# Substitutions in a nanobody against a Beauveria tetratricopeptide repeat protein

The target is a tetratricopeptide repeat protein from Beauveria, possibly a single domain of it.

Target sequence: MPYFKMPAYFKKPDYRDWPEEQQLRWCDNQIQLIDAALEAEDYLTALHFCDVALERIGYWPRYSFYIKLLYIYKSRACRCLGRDAEAAVWYKRAKIEYDRENRGE

Starting nanobody, numbered sequentially rather than by an antibody scheme: QVQLQESGGGLVQAGGSLRLSCAASGSSSGFDFMGWYRQAPGKLRELVAAIIDNEFILYADSVKGRFTISRDNAKNTVYLQMNSLKAEDTAVYYCNAKKLGPSGSGKYWGQGTQVTVSS

Co-folded model of the target and the binder:
Amino acid sequence: MPYFKMPAYFKKPDYRDWPEEQQLRWCDNQIQLIDAALEAEDYLTALHFCDVALERIGYWPRYSFYIKLLYIYKSRACRCLGRDAEAAVWYKRAKIEYDRENRGE
Amino acid sequence: QVQLQESGGGLVQAGGSLRLSCAASGSSSGFDFMGWYRQAPGKLRELVAAIIDNEFILYADSVKGRFTISRDNAKNTVYLQMNSLKAEDTAVYYCNAKKLGPSGSGKYWGQGTQVTVSS
Repeated sequence: MPYFKMPAYFKKPDYRDWPEEQQLRWCDNQIQLIDAALEAEDYLTALHFCDVALERIGYWPRYSFYIKLLYIYKSRACRCLGRDAEAAVWYKRAKIEYDRENRGE
Repeated sequence: QVQLQESGGGLVQAGGSLRLSCAASGSSSGFDFMGWYRQAPGKLRELVAAIIDNEFILYADSVKGRFTISRDNAKNTVYLQMNSLKAEDTAVYYCNAKKLGPSGSGKYWGQGTQVTVSS
């Protein structure tokens, strides 16, 4: 490996190495932001925050509680935007995750 | 106008149990989400348990196996049975009810009820 220069764009993906407590606090904060966006009927912002949260959670242990909630919120935001087919996809994913968790798979 | 009435909080010894109740009253109620949040000093408010669409029953990992949420749709009431209480469960507990849909949205909170677990 050549020497590693610290360019301005380099950053350690520090959130990927967060301890569990910090990961969970961040998830709680994201849920609050999504709740606020949904309350303001800003469904595009709600979808964006859901996507950011799902992407980060993918680097962490599987937090099924948050994953299910995020899928449900995406479904609702899509439905409110009139994107019924997309809303149905996310609702189905929420049910699949719920059923998987309850079966222990 | 929707009103949420909470009851059941108090002081309890570690290992003990409490049952919280939250009754929704008002002219219209059909909520998609009923649940409990809590906030301890110096911490963010966190979702503890929820019933969504009368289909999904969700628990935070910190309470799973100890807390049970249930709902009586005829009474528009949600319950939180809290068993094996620990000091870290000490918080103000808030009932929350939401309508999340194209026909309107609404988000309602109770006033909060203190739960204190002593060792």

All structures and outcomes below are computed predictions, not laboratory measurements.

## 1. Ile57Val

Binder Ile57, in CDR2, hydrogen-bonds through its backbone to target Tyr98. Predicted binding after Ile57Val is on par with that of the starting design, which remains the current lead. Valine keeps the bond, and binder Leu47 gains contact with target Leu69. A backbone interaction probably depends little on this small side-chain change.

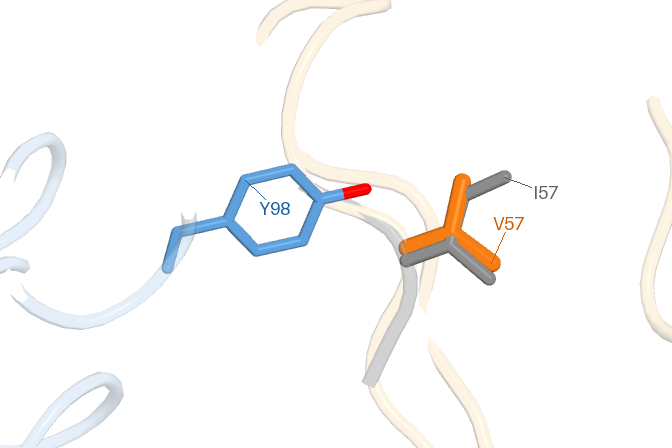
Ile57Val beside target Tyr98, with the old side chain gray, the new one orange and the target blue. The close-ups each come from a single predicted structure, whose polar contacts are dashed; the text counts only contacts that most of the models share.

## 2. Ile52Tyr + Tyr59Phe

In CDR2, Ile52 rests against target Ile72, while Tyr59 grazes target Phe65. Predicted affinity for the double mutant falls sharply. Both new residues keep those contacts, but binder Ile57 loses its backbone hydrogen bond. Tyrosine may be too bulky at position 52, although the two substitutions are not separated.

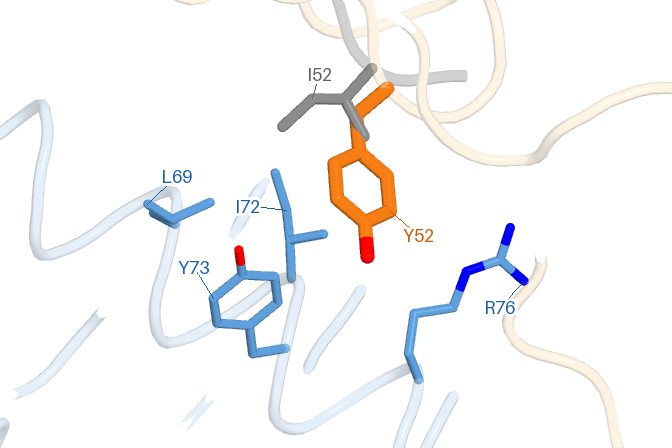
Ile52Tyr with target Leu69, Ile72, Tyr73 and Arg76.

## 3. Phe56Val

Phe56 of CDR2 lies against target Ile72, Tyr91, Ala94, Lys95 and Tyr98. With Phe56Val, modelled affinity is greatly decreased relative to the current lead. No reliable bound arrangement emerges, suggesting that valine is too small to cover this broad patch.

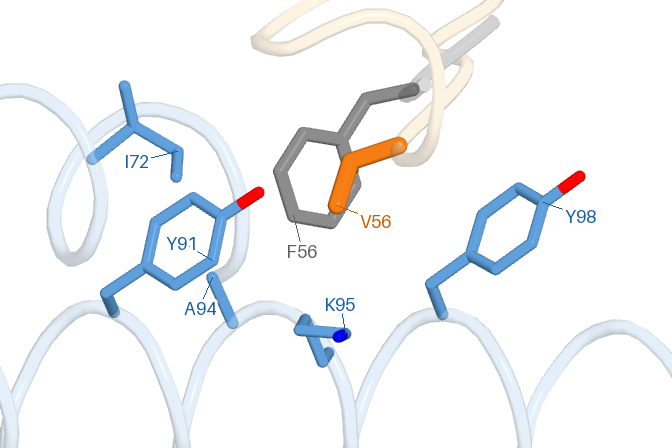
Phe56Val with target Ile72, Tyr91, Ala94, Lys95 and Tyr98.

## 4. Ile57Val + Leu58Ile

Binder Ile57 bonds to target Tyr98, and its CDR2 neighbor Leu58 contacts target Phe65, Lys68 and Leu69. The predicted verdict on this pair is a severely impaired binder. Ile58 loses target Leu69, and Val57 only brushes target Tyr98. Since Ile57Val alone is tolerated, the likely cause is the altered branching at position 58.

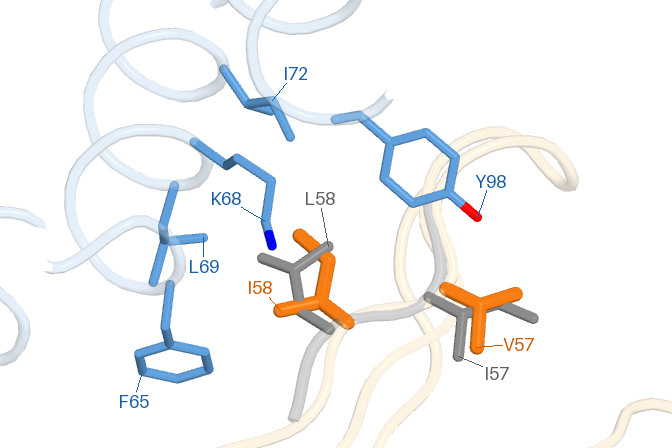
Ile57Val + Leu58Ile with target Phe65, Lys68, Leu69 and Tyr98.

## 5. Phe56Asp + Lys107His

Binder Phe56 covers the patch around target Ala94, and Lys107 of CDR3 forms a salt bridge with target Glu39. Predicted binding after both substitutions is far worse than that of the current lead. The mutant cannot be placed on the target with confidence. A carboxylate probably suits the nonpolar contacts of position 56 poorly, though His107 may contribute.

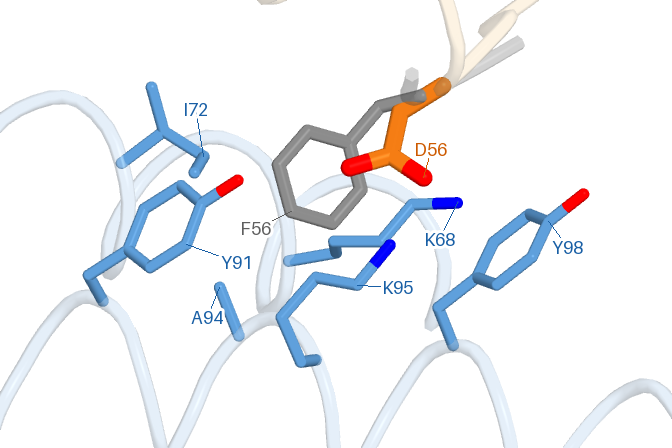
Phe56Asp with target Ile72, Tyr91, Ala94, Lys95 and Tyr98.

## 6. Ile52Asp

Binder Ile52 makes a hydrophobic contact with target Ile72. Predicted affinity for Ile52Asp drops steeply. Aspartate trades that contact for a salt bridge to target Arg76 and a hydrogen bond to target Tyr91, while binder Glu55 loses its own bond to that tyrosine. The new polar links apparently cannot replace the nonpolar packing.

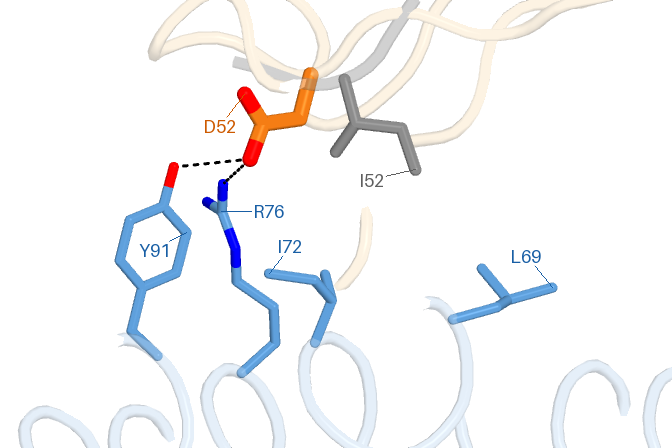
Ile52Asp with target Leu69, Ile72, Arg76 and Tyr91.

## 7. Leu100Tyr

Leu100 of CDR3 leans on target Arg76. With Leu100Tyr, computed affinity is increased, and the mutant becomes the current lead. Tyrosine retains that contact, reaches target Leu38 and hydrogen-bonds to target Asp35, which also gains a salt bridge from binder Lys107. The ring plausibly extends the packing while its hydroxyl supplies a polar partner.

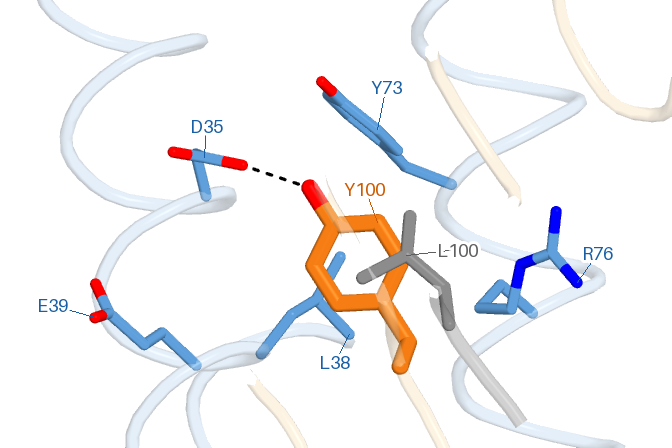
Leu100Tyr with target Asp35, Leu38 and Arg76.

## 8. Phe56Ile + Lys107Gln

Binder Phe56 spans target Ile72 and the Ala94 patch, while binder Lys107 pairs with target Asp35 and Glu39. The prediction for this mutant is an improved binder, and both substitutions are carried forward.

Ile56 holds target Tyr91, Ala94, Lys95 and Tyr98 but releases Ile72, and Gln107 scarcely reaches the two acids. Binder Asp32 and Tyr100 gain polar links to target Arg79, while binder Ile57 loses its backbone bond. Isoleucine may offer enough bulk where valine does not, but neither substitution can be credited alone.

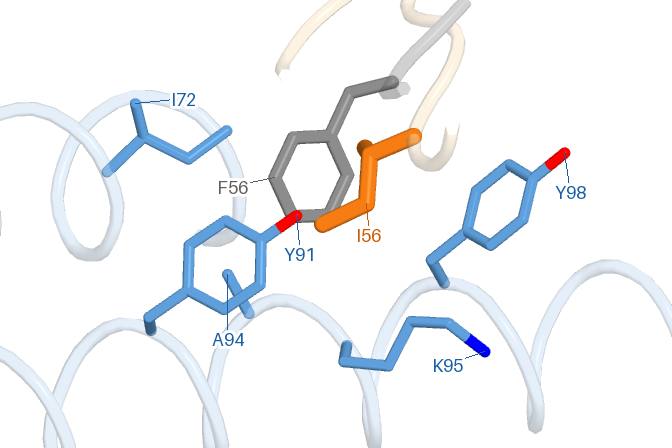
Phe56Ile with target Ile72, Tyr91, Ala94, Lys95 and Tyr98.

## 9. Lys98Trp

In the current lead, Lys98 of CDR3 makes only marginal contact with target Asp35. Predicted affinity for Lys98Trp stays about the same, and the lead is unchanged. Tryptophan settles against target Arg76 and Cys80, and binder Tyr37 hydrogen-bonds to target Tyr73. Binder Asp32, however, loses its salt bridges to target Arg76 and Arg79, so gains and losses may cancel.

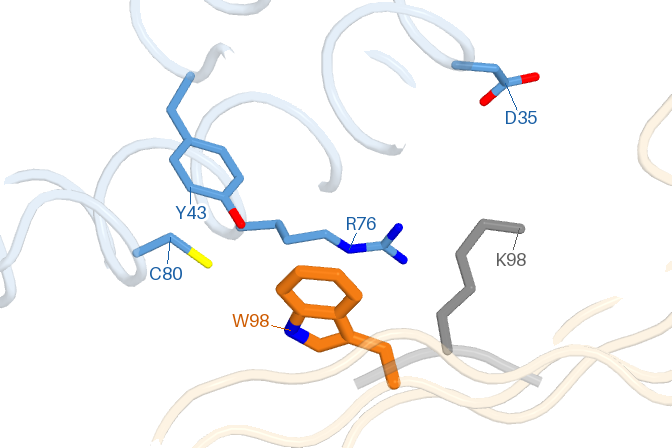
Lys98Trp with target Asp35, Tyr43, Arg76 and Cys80.

## 10. Asp53Leu

Asp53 of CDR2 forms a salt bridge with target Arg76 and a hydrogen bond with target Tyr91. With Asp53Leu, expected affinity is much lower than that of the current lead. Leucine still touches the tyrosine but makes neither polar bond, and the links from binder Asp32 and Tyr100 to target Arg79 disappear. This site seems to favor a polar side chain.

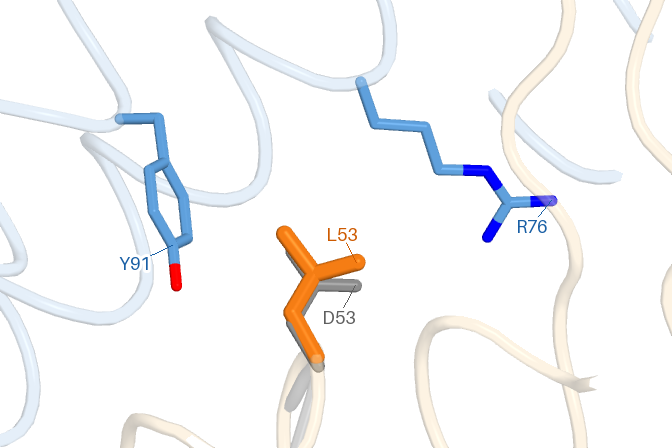
Asp53Leu with target Arg76 and Tyr91.

## 11. Ile52Leu + Gln107Met

Binder Ile52 contacts target Ile72, and binder Gln107 skims target Asp35 and Glu39. The computed verdict is a strongly impaired binder. Leu52 keeps its partner and Met107 lies against target Glu39, but binder Asp32 and Tyr100 lose their polar links to target Arg79. The local contacts do not explain so large a decline, and neither substitution is isolated.

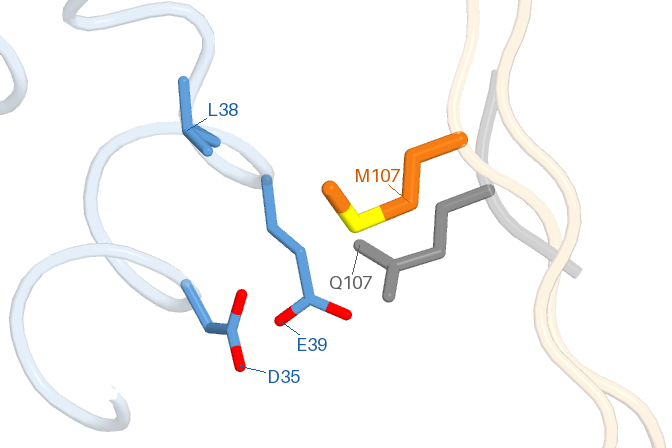
Gln107Met with target Asp35, Leu38 and Glu39.

## 12. Leu58Val + Lys98Phe

Binder Leu58 now sits among target Phe65, Lys68, Leu69 and Ile72, while binder Lys98 grazes target Asp35. Predicted binding after both substitutions roughly equals that of the current lead, which is retained.

The nanobody shifts on the target. Val58 keeps only target Phe65, whereas Phe98 engages target Arg76 and Cys80. Framework residues Tyr37 and Arg45 gain bonds to target Tyr73 and Glu39, respectively. These additions may offset the packing lost at position 58.

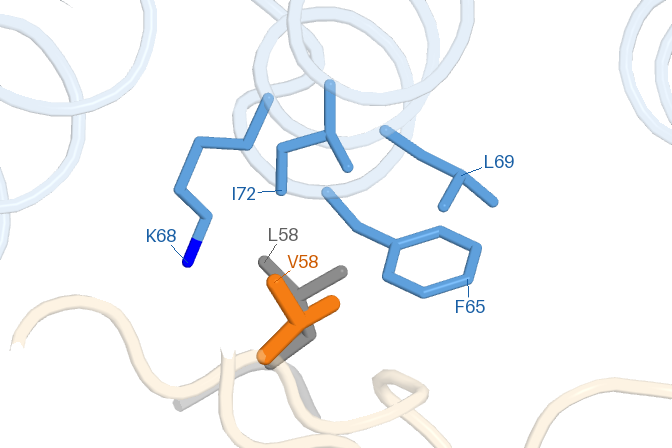
Leu58Val with target Phe65, Lys68, Leu69 and Ile72.

## 13. Pro102Leu

Pro102 of CDR3 rests on target Arg79. Predicted affinity for Pro102Leu is essentially unchanged, and the substitution is not kept. Leucine contacts target Gly82 instead, apparently an even exchange at the edge of the site.

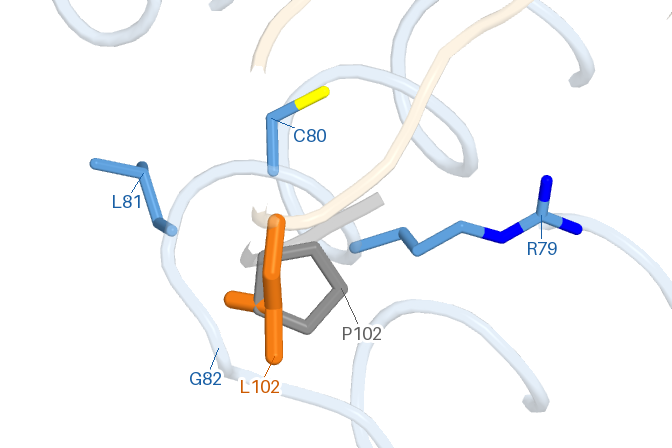
Pro102Leu with target Arg79, Cys80, Leu81 and Gly82.

## 14. Leu58Val

Binder Leu58, which contacts target Phe65, Lys68, Leu69 and Ile72, is now shortened on its own. Modelled affinity is greatly decreased relative to the current lead. Valine no longer reaches target Leu69 or Ile72, probably leaving that hydrophobic surface poorly covered. This supports the inference that Phe98 compensates in mutant 12.

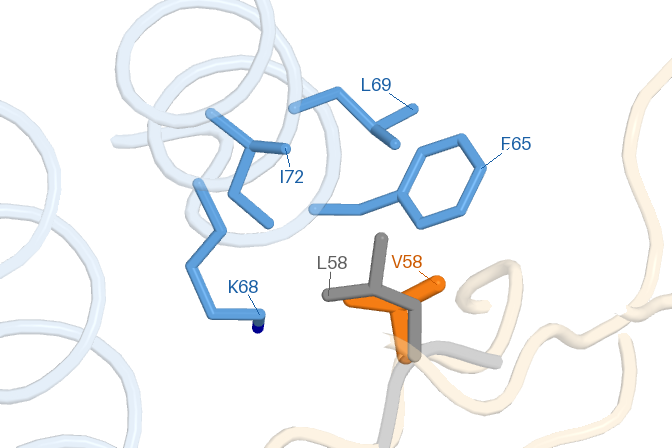
Leu58Val beside target Phe65, Lys68, Leu69 and Ile72.

## 15. Leu58Gln + Ser105Ala

Binder Leu58 occupies the same hydrophobic site, and Ser105 of CDR3 hydrogen-bonds to target Tyr43. This pair is predicted to give a much weaker binder. Gln58 bonds to the backbone of target Phe65 and Leu69 but loses Ile72, and Ala105 lacks the hydroxyl for the serine's bond. A polar amide may be a poor replacement for leucine here, although either substitution could contribute.

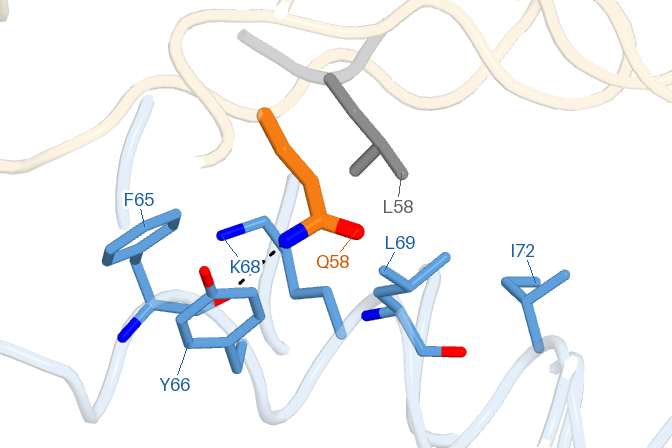
Leu58Gln with target Phe65, Lys68, Leu69 and Ile72.

## 16. Ile52Val + Lys98Trp

Binder Ile52 lies on target Ile72, and binder Lys98 hardly reaches target Asp35. Predicted binding after both substitutions is better than that of the current lead, which this mutant replaces.

Val52 maintains its contact, and Trp98 covers target Arg76 and Cys80. Binder Tyr37 bonds to target Tyr73 and binder Arg45 pairs with target Glu39, while binder Asp32 and Asp53 give up their salt bridges. Because Lys98Trp alone is neutral on the same lead, valine appears to make the difference in this setting, perhaps by leaving room for the interface to settle around the tryptophan.

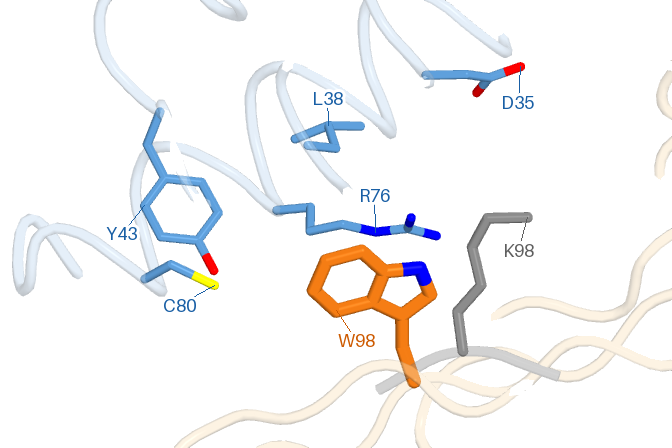
Lys98Trp with target Asp35, Leu38, Tyr43, Arg76 and Cys80.

## 17. Ser103Gly

Ser103 of CDR3 has no persistent contact with the target. Predicted affinity for Ser103Gly stays about level, and the current lead stands. Glycine also finds no steady partner, which probably explains the indifference, although binder Asp32 regains its salt bridge to target Arg79.

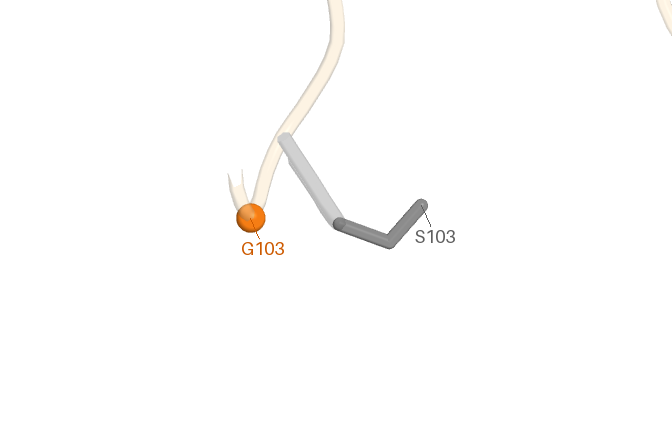
Ser103Gly, with no target residue near enough to be drawn.

## 18. Ile56Phe + Trp98Lys

These substitutions restore two starting residues, replacing Ile56 on the target's Ala94 patch and Trp98 on target Arg76 and Cys80. Computed affinity is decreased relative to the current lead.

Phe56 regains target Ile72, and Lys98 forms a salt bridge with target Asp35. The nanobody shifts, however, and framework Tyr37, Leu44 and Arg45 lose their contacts with target Tyr73, Gln32 and Glu39. Losing these and the tryptophan packing probably outweighs the gains, though the two reversions are not separated.

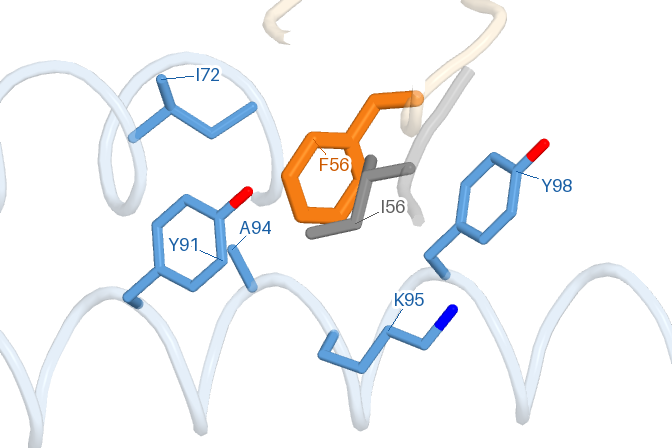
Ile56Phe with target Ile72, Tyr91, Ala94, Lys95 and Tyr98.

## The final design and what the predictions favor

The best design is mutant 16, which carries Ile52Val + Phe56Ile + Lys98Trp + Leu100Tyr + Lys107Gln. Its predicted binding is far better than that of the starting nanobody, and its interface is modelled with confidence.

Final sequence: QVQLQESGGGLVQAGGSLRLSCAASGSSSGFDFMGWYRQAPGKLRELVAAIVDNEIILYADSVKGRFTISRDNAKNTVYLQMNSLKAEDTAVYYCNAWKYGPSGSGQYWGQGTQVTVSS

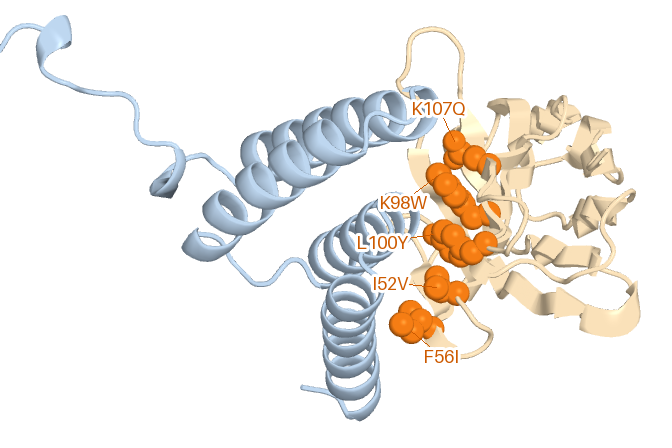
The final complex, with the target pale blue, the binder pale orange and the side chains that differ from the start as orange spheres.

The predictions favor closely fitted hydrophobic side chains in CDR2, set against the target's helices. Binder position 52 suits valine or isoleucine on target Ile72. Position 56 suits isoleucine or phenylalanine across target Tyr91, Ala94, Lys95 and Tyr98. Position 58 prefers leucine, which spans target Phe65, Lys68 and Ile72. Beside these, position 53 favors aspartate over leucine, even though its salt bridge is absent from the final design.

In CDR3, the predictions favor aromatic residues over target Arg76, Arg79 and Cys80: tyrosine at position 100, and tryptophan at 98 when paired with Val52. The framework completes the modelled interface, with Tyr37 bonding to target Tyr73, Arg45 and Trp109 to target Glu39, and Lys64 to target Glu101, while Leu47 rests on target Phe65 and Leu69. Binder positions 57, 102 and 103 tolerate the single substitutions tried.

The predictions disfavor aspartate at binder position 52, leucine at 53, and valine alone at 56 or 58. Tyrosine or leucine at 52, aspartate at 56, and isoleucine or glutamine at 58 are also suspect, although each appears only in a double mutant. Added salt bridges and hydrogen bonds are an unreliable guide on this target, and they are not expected to help when they come at the cost of hydrophobic fit.